Mutations in an antibody Fv modelled against a Spirochaetaceae DUF493 protein

A lysine near the end of a helix, flanked by an arginine and an aspartate, marked the site studied on a DUF493 domain-containing protein from Spirochaetaceae. No binder described here was made or assayed; all structures and binding effects were computed.

Target sequence: MKQELQFPLIYDLRVIYGGVATEGISKITRLLKDLSIECCNEVIKPGGKPNLSRLAFSITLISKEQMDSLYSNLNSVPGIKWAT

Starting Fv sequences: VH: EVKLHQSGAELVNPGASVKISCKAPGYTFTAKWVEWVKQRPGHGLEWIGEIHTTTGDTNYNEKFKDKATFTADTSSNTAYMQLSSLTSDDSAVYYCAKYGFLYWGQGTTVTVSS VL: DIELTQSPSSMYASLGERVTITCKASQDVNKLFNWFQQKPGKSPKTLIYHASTLQDGVPSRFSGSGSGQDYSLIISSLEFEDMGIYYCLQKGSIRPTFGGGTKLELK

The predicted pose of the binder on its target:
């Protein structure tokens, strides 16, 4: 079943970062501001390890193009192991 | 529309310091990043650096790290840039910007007298 | 640093003409790329962000395209109010950089 995304979309961006959580938050929020993506909350999720942080960001996406740009640019951020 | 308001023009002596303000409303965490840019005729535009007005996190262009100092007042959503040991090379228009250079301030002209 | 080579540095065009301004980055900037206009004595005004997204309040005759290292700003039908200097800017690295500008003059 194919679903069409409706924008603006409040999205839960989840990231596994290979390092200290505060470092990952800084890197990801700098990317978000460079993409002009609003982020109203960031959370350090339980279950991380000293060298592996689980992060979540509440973001507002205004278009599919912006969403595609986000994922394309996430691949370029050093230390990101996985993103939803 | 987001409006960024900068402090007024400055005429200063060589060797002095100047502090420029940028009042930049922003209610979300992403919206609290402020960029600083220098514009000189014949030298184009140069990124000086950025500050997060809530956390105080900064990133400086290496060229400006000994020239510019960023501070912020979280309660007023105001970012500041102090320029030290002023020379004629520091005479320029300085801009603040937000949202990844989506919105720009009106500019602050700094003139260093000879 | 990522260098932006903006072309042309200046140009002359007539009302109603299609205008194309180009900017080449020395490295892939992955559409982290803006175009802005600056009129004499005024602050910059963003036209395009994310390579192709039109800023609210900007006339639809402006458009942007490109990916990787090659980006273009297009004015489909030049108007009198479009006179000024156009700049590109990349934010695909830690240090944002700017093109040298294109001075657009009317006939």
């Amino acid at each position: 079943m194919k679903q069409e995304l409706q924008f603006p979309l409040i999205y839960d961006l989840r990231v596994i970062y290979g390092g200290v959580a505060t470092e990952g938050i800084s890197k990801i929020t700098r990317l978000l501001k460079d993409l002009s993506i609003e982020c109203c909350n960031e959370v350090i999720k339980p279950g991380g390890k000293p060298n592996l942080s689980r992060l979540a960001f509440s973001i507002t996406l205004i278009s599919k193009e912006q969403m595609d740009s986000l994922y394309s640019n996430l691949n370029s951020v050093p230390g990101i192991k996985w993103a939803t | 529309e987001v409006k960024l308001h900068q402090s007024g023009a400055e005429l200063v002596n060589p060797g002095a310091s100047v502090k420029i303000s940028c009042k930049a409303p922003g209610y979300t965490f992403t919206a609290k990043w402020v960029e600083w840019v220098k514009q000189r005729p014949g030298h184009g535009l140069e990124w000086i650096g950025e500050i997060h007005t809530t956390t105080g996190d900064t990133n400086y262009n290496e060229k400006f790290k000994d020239k510019a100092t960023f501070t912020a007042d979280t309660s007023s959503n105001t970012a500041y840039m102090q320029l030290s040991s002023l020379t004629s090379d520091d005479s320029a228009v300085y801009y603040c910007a937000k949202y990844g250079f989506l919105y720009w301030g009106q500019g602050t002209t700094v003139t260093v007298s000879s | 640093d990522i260098e932006l080579t903006q072309s042309p540095s200046s140009m002359y065009a007539s009302l109603g003409e299609r205008v194309t301004i180009t900017c080449k980055a020395s490295q892939d900037v992955n559409k982290l790329f803006n175009w802005f206009q600056q009129k004499p004595g005024k602050s910059p005004k963003t036209l395009i962000y994310h390579a192709s997204t039109l800023q609210d309040g900007v006339p639809s005759r402006f458009s942007g395209s490109g990916s990787g290292q090659d980006y273009s700003l297009i004015i489909s039908s030049l108007e009198f109010e479009d006179m000024g200097i156009y700049y590109c800017l990349q934010k695909g690295s830690i240090r944002p950089t700017f093109g040298g500008g294109t001075k657009l003059e009317l006939k």

Residues are numbered sequentially along each chain, rather than by an antibody scheme. In the starting model, that lysine, target K33, formed salt bridges with heavy-chain E35 and E50 and lay against heavy-chain W33. The heavy-chain loops also reached target S36 to C39, while the light chain met target D34, L35 and a second helix. Each design was compared with its parent, the best design up to that point.

In design 1, the sequence containing heavy-chain E50Y and G100K was predicted to bind the target more loosely, and it yielded no reliable pose. In the parent, heavy-chain E50 paired with target R30 and K33, and heavy-chain G100 made a backbone hydrogen bond with K33. Removing an acid and adding a base probably suited this positive patch poorly. The starting design was kept.

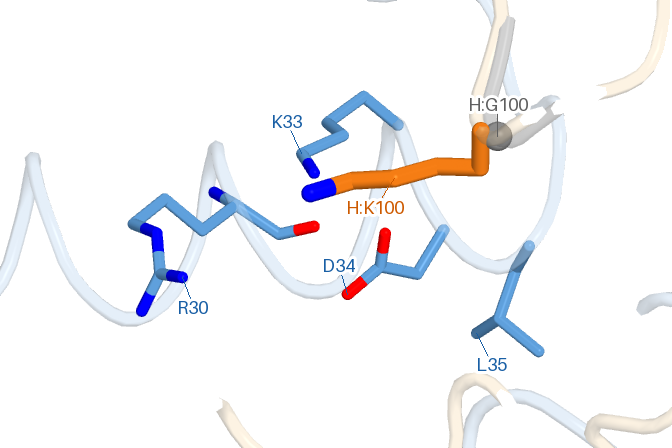
Heavy-chain G100K laid onto the parent's pose near target R30, K33, D34 and L35, with the old side chain gray, the new one orange and target residues blue. Dashes in these pictures mark polar contacts in a single prediction; the text follows the consensus of the predictions, so the two can differ.

Design 2, with light-chain N30H and I94L, was judged a predicted loss for binding and could not be placed with confidence. The amide of light-chain N30 had hydrogen-bonded to target S72 and N73, an arrangement that a bulkier imidazole might not reproduce. Light-chain I94 had only grazed target R30. Neither mutation was retained.

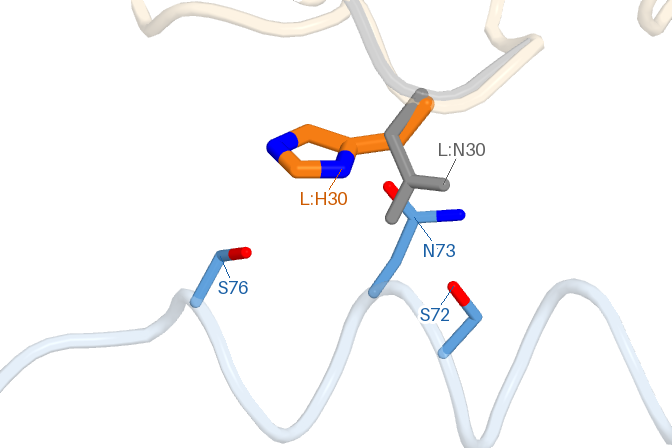
Light-chain N30H laid onto the parent's pose near target S72, N73 and S76.

When heavy-chain N59Q and light-chain K91M were applied in design 3, binding was expected to weaken, and no dependable pose emerged. Heavy-chain N59 had been marginal to target R30, whereas light-chain K91 had rested on target D34 and hydrogen-bonded to its backbone. Methionine lacks lysine's charged amino group, a plausible cost beside an aspartate. The parent stood.

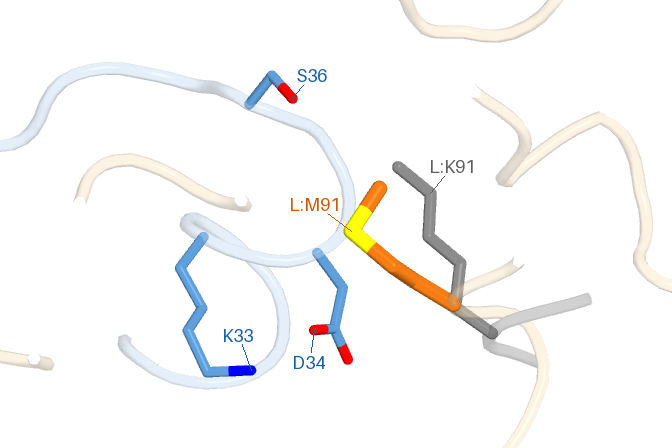
Light-chain K91M near target K33, D34 and S36.

Design 4 modelled heavy-chain A31F, which appeared to impair predicted binding and left the pose uncertain. The alanine had made no consistent contact, so no lost interaction explained the result. A phenyl ring may have crowded the target loop held by neighbouring heavy-chain T30. The mutation was dropped.

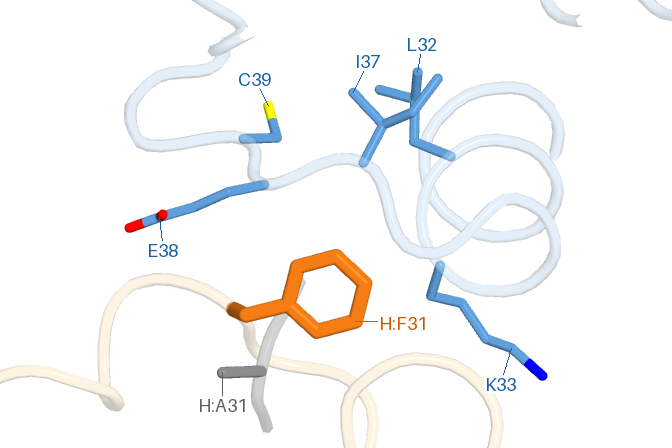
Heavy-chain A31F near target L32, K33 and I37 to C39.

With heavy-chain A31S and light-chain P96Y included, design 5 was predicted to outbind the parent. Neither original residue had engaged the target steadily. The serine brushed target K33 and C39, while the tyrosine lay against target R30 and D34 and hydrogen-bonded to R30, K33 and D34. A ring tipped with a hydroxyl seemed well matched to this mixed-charge surface, although the two mutations were not separated. Despite losing backbone hydrogen bonds from heavy-chain Y99 and G100, this design became the parent.

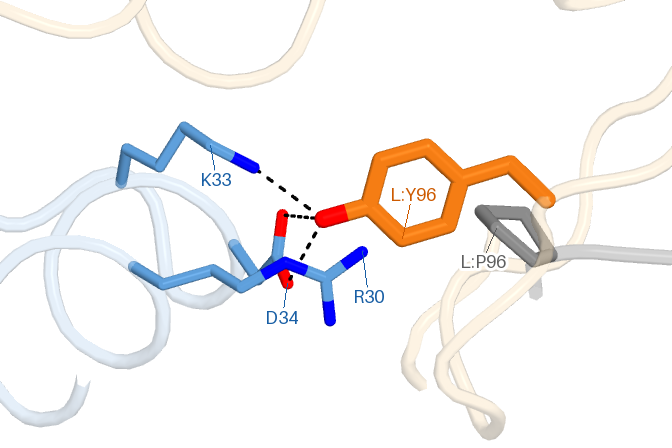
Light-chain P96Y near target R30, K33 and D34.

Design 6, the heavy-chain Y99L variant, was computed to be a much stronger binder than its parent. The tyrosine had lain on target I37 and E38 and hydrogen-bonded to the E38 backbone. Leucine instead settled against target K33, S36 and E38, and the backbone hydrogen bonds from heavy-chain position 99 to target S36 and from heavy-chain G100 to target K33 returned. The smaller nonpolar side chain probably let CDR-H3 sit closer to the end of the helix. Y99L was carried forward.

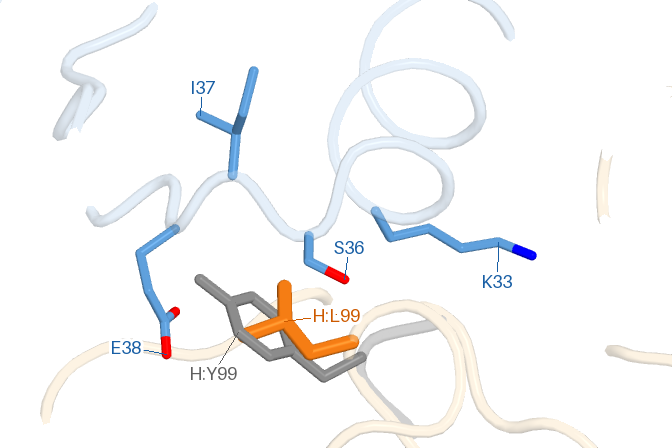
Heavy-chain Y99L near target K33 and S36 to E38.

In design 7, the sequence containing heavy-chain T30P and light-chain Y96P was predicted to bind far more loosely, with no trustworthy pose. The reversion removed the tyrosine's hydrogen bonds to target R30, K33 and D34. Heavy-chain T30 had only skimmed target E38 and C39, but proline could also have distorted CDR-H1. Design 6 remained the parent.

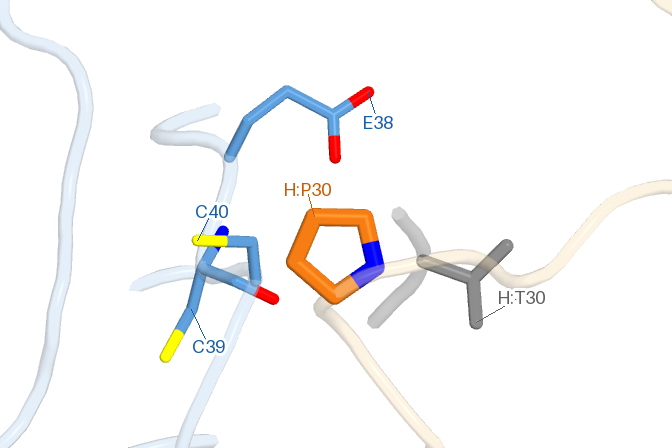
Heavy-chain T30P laid onto the parent's pose near target E38, C39 and C40.

Design 8, combining heavy-chain L99P with light-chain L32F and I94S, was judged a large predicted loss, and its placement was unresolved. In the parent, heavy-chain L99 made a backbone hydrogen bond to target S36, light-chain L32 touched target L35, and the light-chain I94 backbone bonded to target R30. Proline has no amide hydrogen and restricts the backbone, making L99P a plausible but unproven cause. All three were discarded.

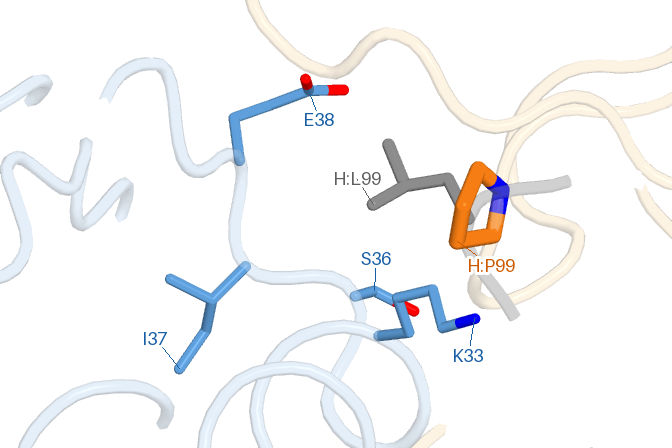
Heavy-chain L99P near target K33 and S36 to E38.

When heavy-chain L99F and G100M and light-chain K91I were applied in design 9, binding was expected to weaken sharply, and the model gave no firm pose. The heavy-chain mutations added bulk where CDR-H3 had bonded through its backbone to target K33 and S36, possibly preventing that close approach. Isoleucine also replaced the lysine that had bonded to the target D34 backbone. The parent was unchanged.

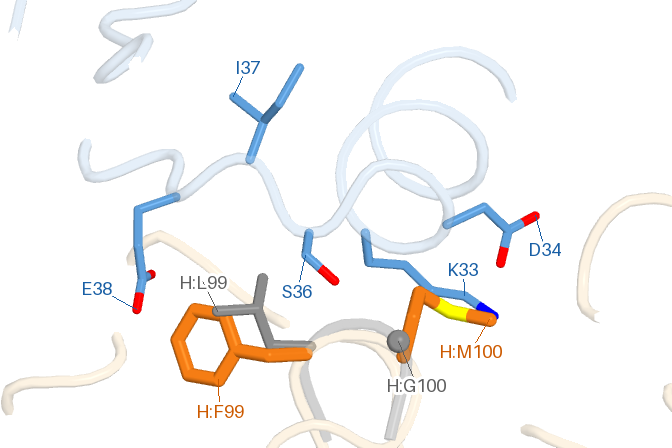
Heavy-chain L99F and G100M laid onto the parent's pose near target K33, D34 and S36 to E38.

Design 10 modelled heavy-chain F29V, W33D and T55P, which together appeared to impair predicted binding severely. The tryptophan had covered target S26, T29, R30 and K33 and hydrogen-bonded to T29, whereas the aspartate, in a shifted pose, merely grazed target N41. Proline lost the threonine's hydrogen bond to target S26, and heavy-chain position 29 had no stable contact before or after. Losing the broad indole was the likeliest cause, though it was not tested alone. None was kept.

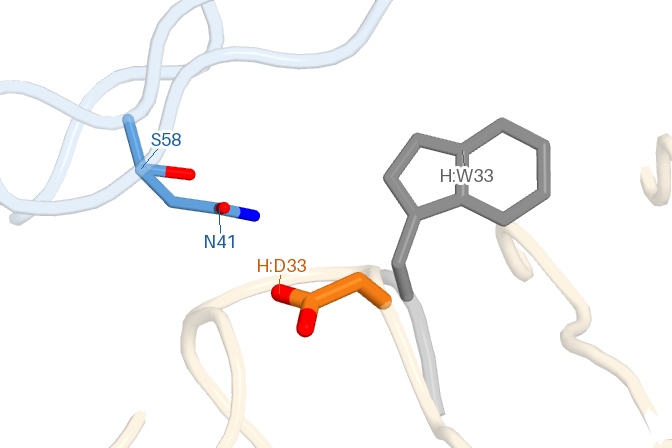
Heavy-chain W33D near target N41 and S58, with the parent laid onto the new pose.

With heavy-chain E35D included, design 11 was predicted to underperform the parent. The shorter acid preserved the salt bridge to target K33, but heavy-chain L99 no longer rested against that lysine. A small repositioning of K33 might have been responsible, although the contacts offered only a partial explanation. Design 6 was retained.

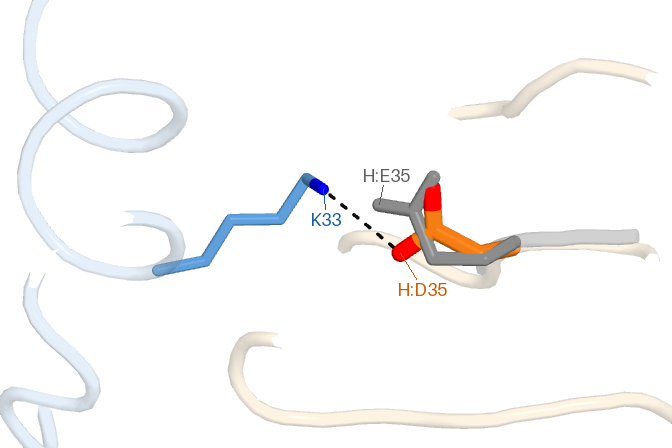
Heavy-chain E35D near target K33.

Design 12, the heavy-chain E50D and G100I variant, was computed to be a weaker binder than the parent. The glutamate had bridged target R30 and K33, but the aspartate reached only K33. Isoleucine touched target E38 and lacked the glycine's backbone bond to K33. The pose shifted, and heavy-chain W33 left target S26 and T29. New contacts from heavy-chain H52 to target T29 and E42, and from heavy-chain T55 to target S26, apparently did not compensate. Both mutations were set aside.

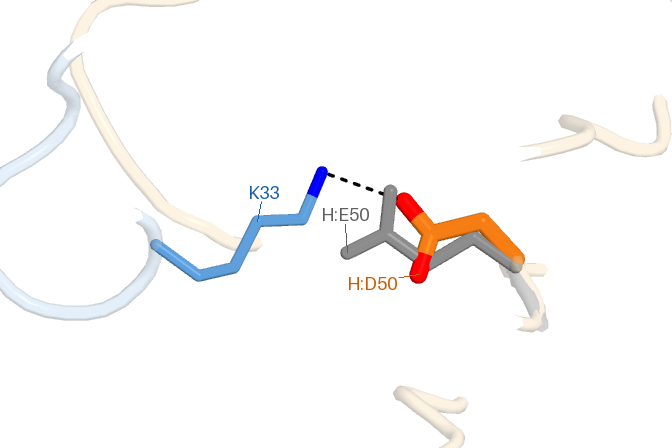
Heavy-chain E50D near target K33, with the parent laid onto the new pose.

In design 13, the sequence containing light-chain Y96W was predicted to bind much more loosely, and no convincing pose was found. Tryptophan is larger than tyrosine and lacks its hydroxyl, so it probably could not recreate the hydrogen bonds to target R30, K33 and D34. This single mutation suggested that an aromatic ring alone was insufficient. The tyrosine stayed.

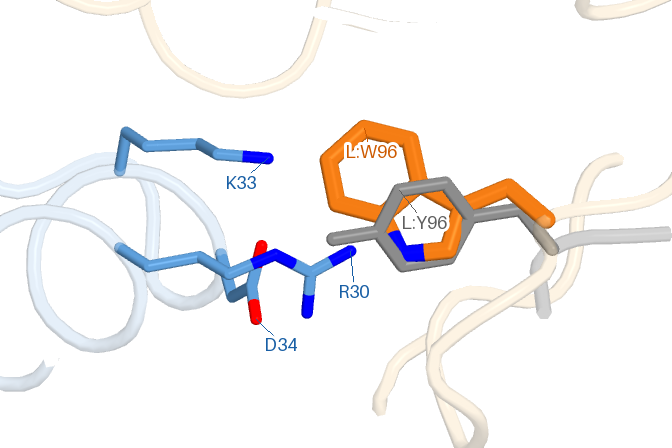
Light-chain Y96W near target R30, K33 and D34.

Design 14, with heavy-chain F29V, E35D and D57H, was judged a predicted gain for binding. Histidine kept the aspartate's packing and hydrogen bond at target S26 and extended onto target T22. Heavy-chain D35 still paired with target K33, and the valine lightly touched target E38. Heavy-chain T30 and S31 gained backbone hydrogen bonds to target E38, and S31 also to C39, while heavy-chain L99 lost its packing on target K33 and light-chain L32 left target L35. Because E35D alone had been unfavourable, the benefit probably came from the other mutations or from the combination. This design became the parent.

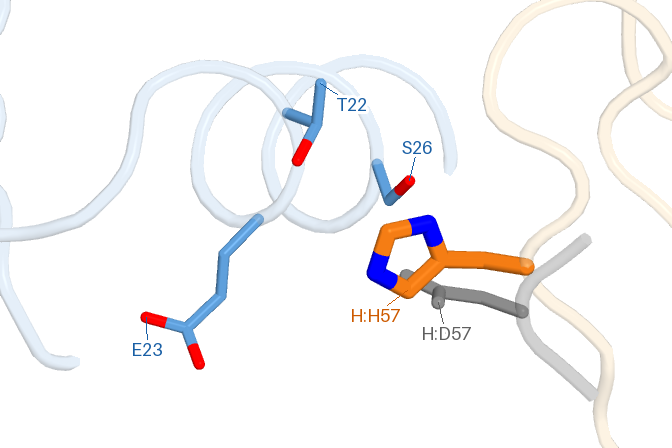
Heavy-chain D57H near target T22, E23 and S26.

When heavy-chain L99N, G100R and L102Y were applied in design 15, binding was expected to weaken greatly, and the pose became indeterminate. Heavy-chain L99 had lain along target S36 to E38, G100 had bonded to the target K33 backbone, and L102 had touched target S36. A polar replacement for leucine and two larger side chains, one of them positive and near K33, probably disrupted this fit. The parent was kept.

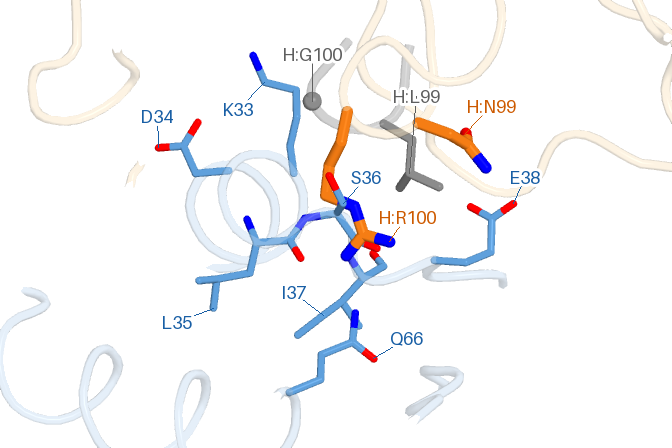
Heavy-chain G100R and L99N laid onto the parent's pose near target K33 to E38 and Q66.

Design 14 was the best overall, with a confidently modelled interface and much stronger predicted binding than the start. It carried heavy-chain F29V, A31S, E35D, D57H and Y99L and light-chain P96Y.

Final Fv sequences: VH: EVKLHQSGAELVNPGASVKISCKAPGYTVTSKWVDWVKQRPGHGLEWIGEIHTTTGHTNYNEKFKDKATFTADTSSNTAYMQLSSLTSDDSAVYYCAKLGFLYWGQGTTVTVSS VL: DIELTQSPSSMYASLGERVTITCKASQDVNKLFNWFQQKPGKSPKTLIYHASTLQDGVPSRFSGSGSGQDYSLIISSLEFEDMGIYYCLQKGSIRYTFGGGTKLELK

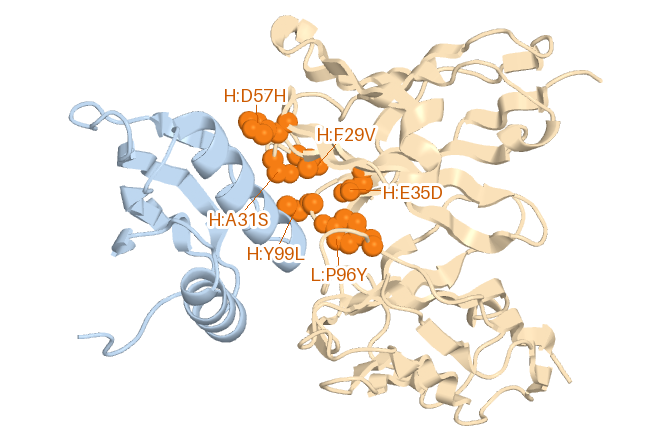
The whole final complex, with the target pale blue, the binder pale orange and side chains that differ from the start shown as orange spheres.

The predictions favoured a binder that surrounded target R30, K33 and D34 with complementary groups: an acid at heavy-chain 35, a glutamate at heavy-chain 50 long enough to reach both basic residues, tyrosine at light-chain 96 and lysine at light-chain 91. Along the target helix, the best design used tryptophan at heavy-chain 33, with threonine and histidine at heavy-chain 55 and 57 meeting target T22 and S26. At the helix end and the following loop, the models favoured close backbone pairing, with leucine at heavy-chain 99, glycine at 100 and small hydroxyl-bearing residues at 30 and 31.

The clearest things to avoid, from single mutations, were aromatic bulk at heavy-chain 31 and 99, tryptophan at light-chain 96, and shortening heavy-chain E35 without accompanying changes. Prolines in the contacting loops, side chains at heavy-chain 100, and replacement of heavy-chain W33, heavy-chain E50 or light-chain K91 also accompanied weaker predicted binding, but only in combinations, so their individual costs remained uncertain.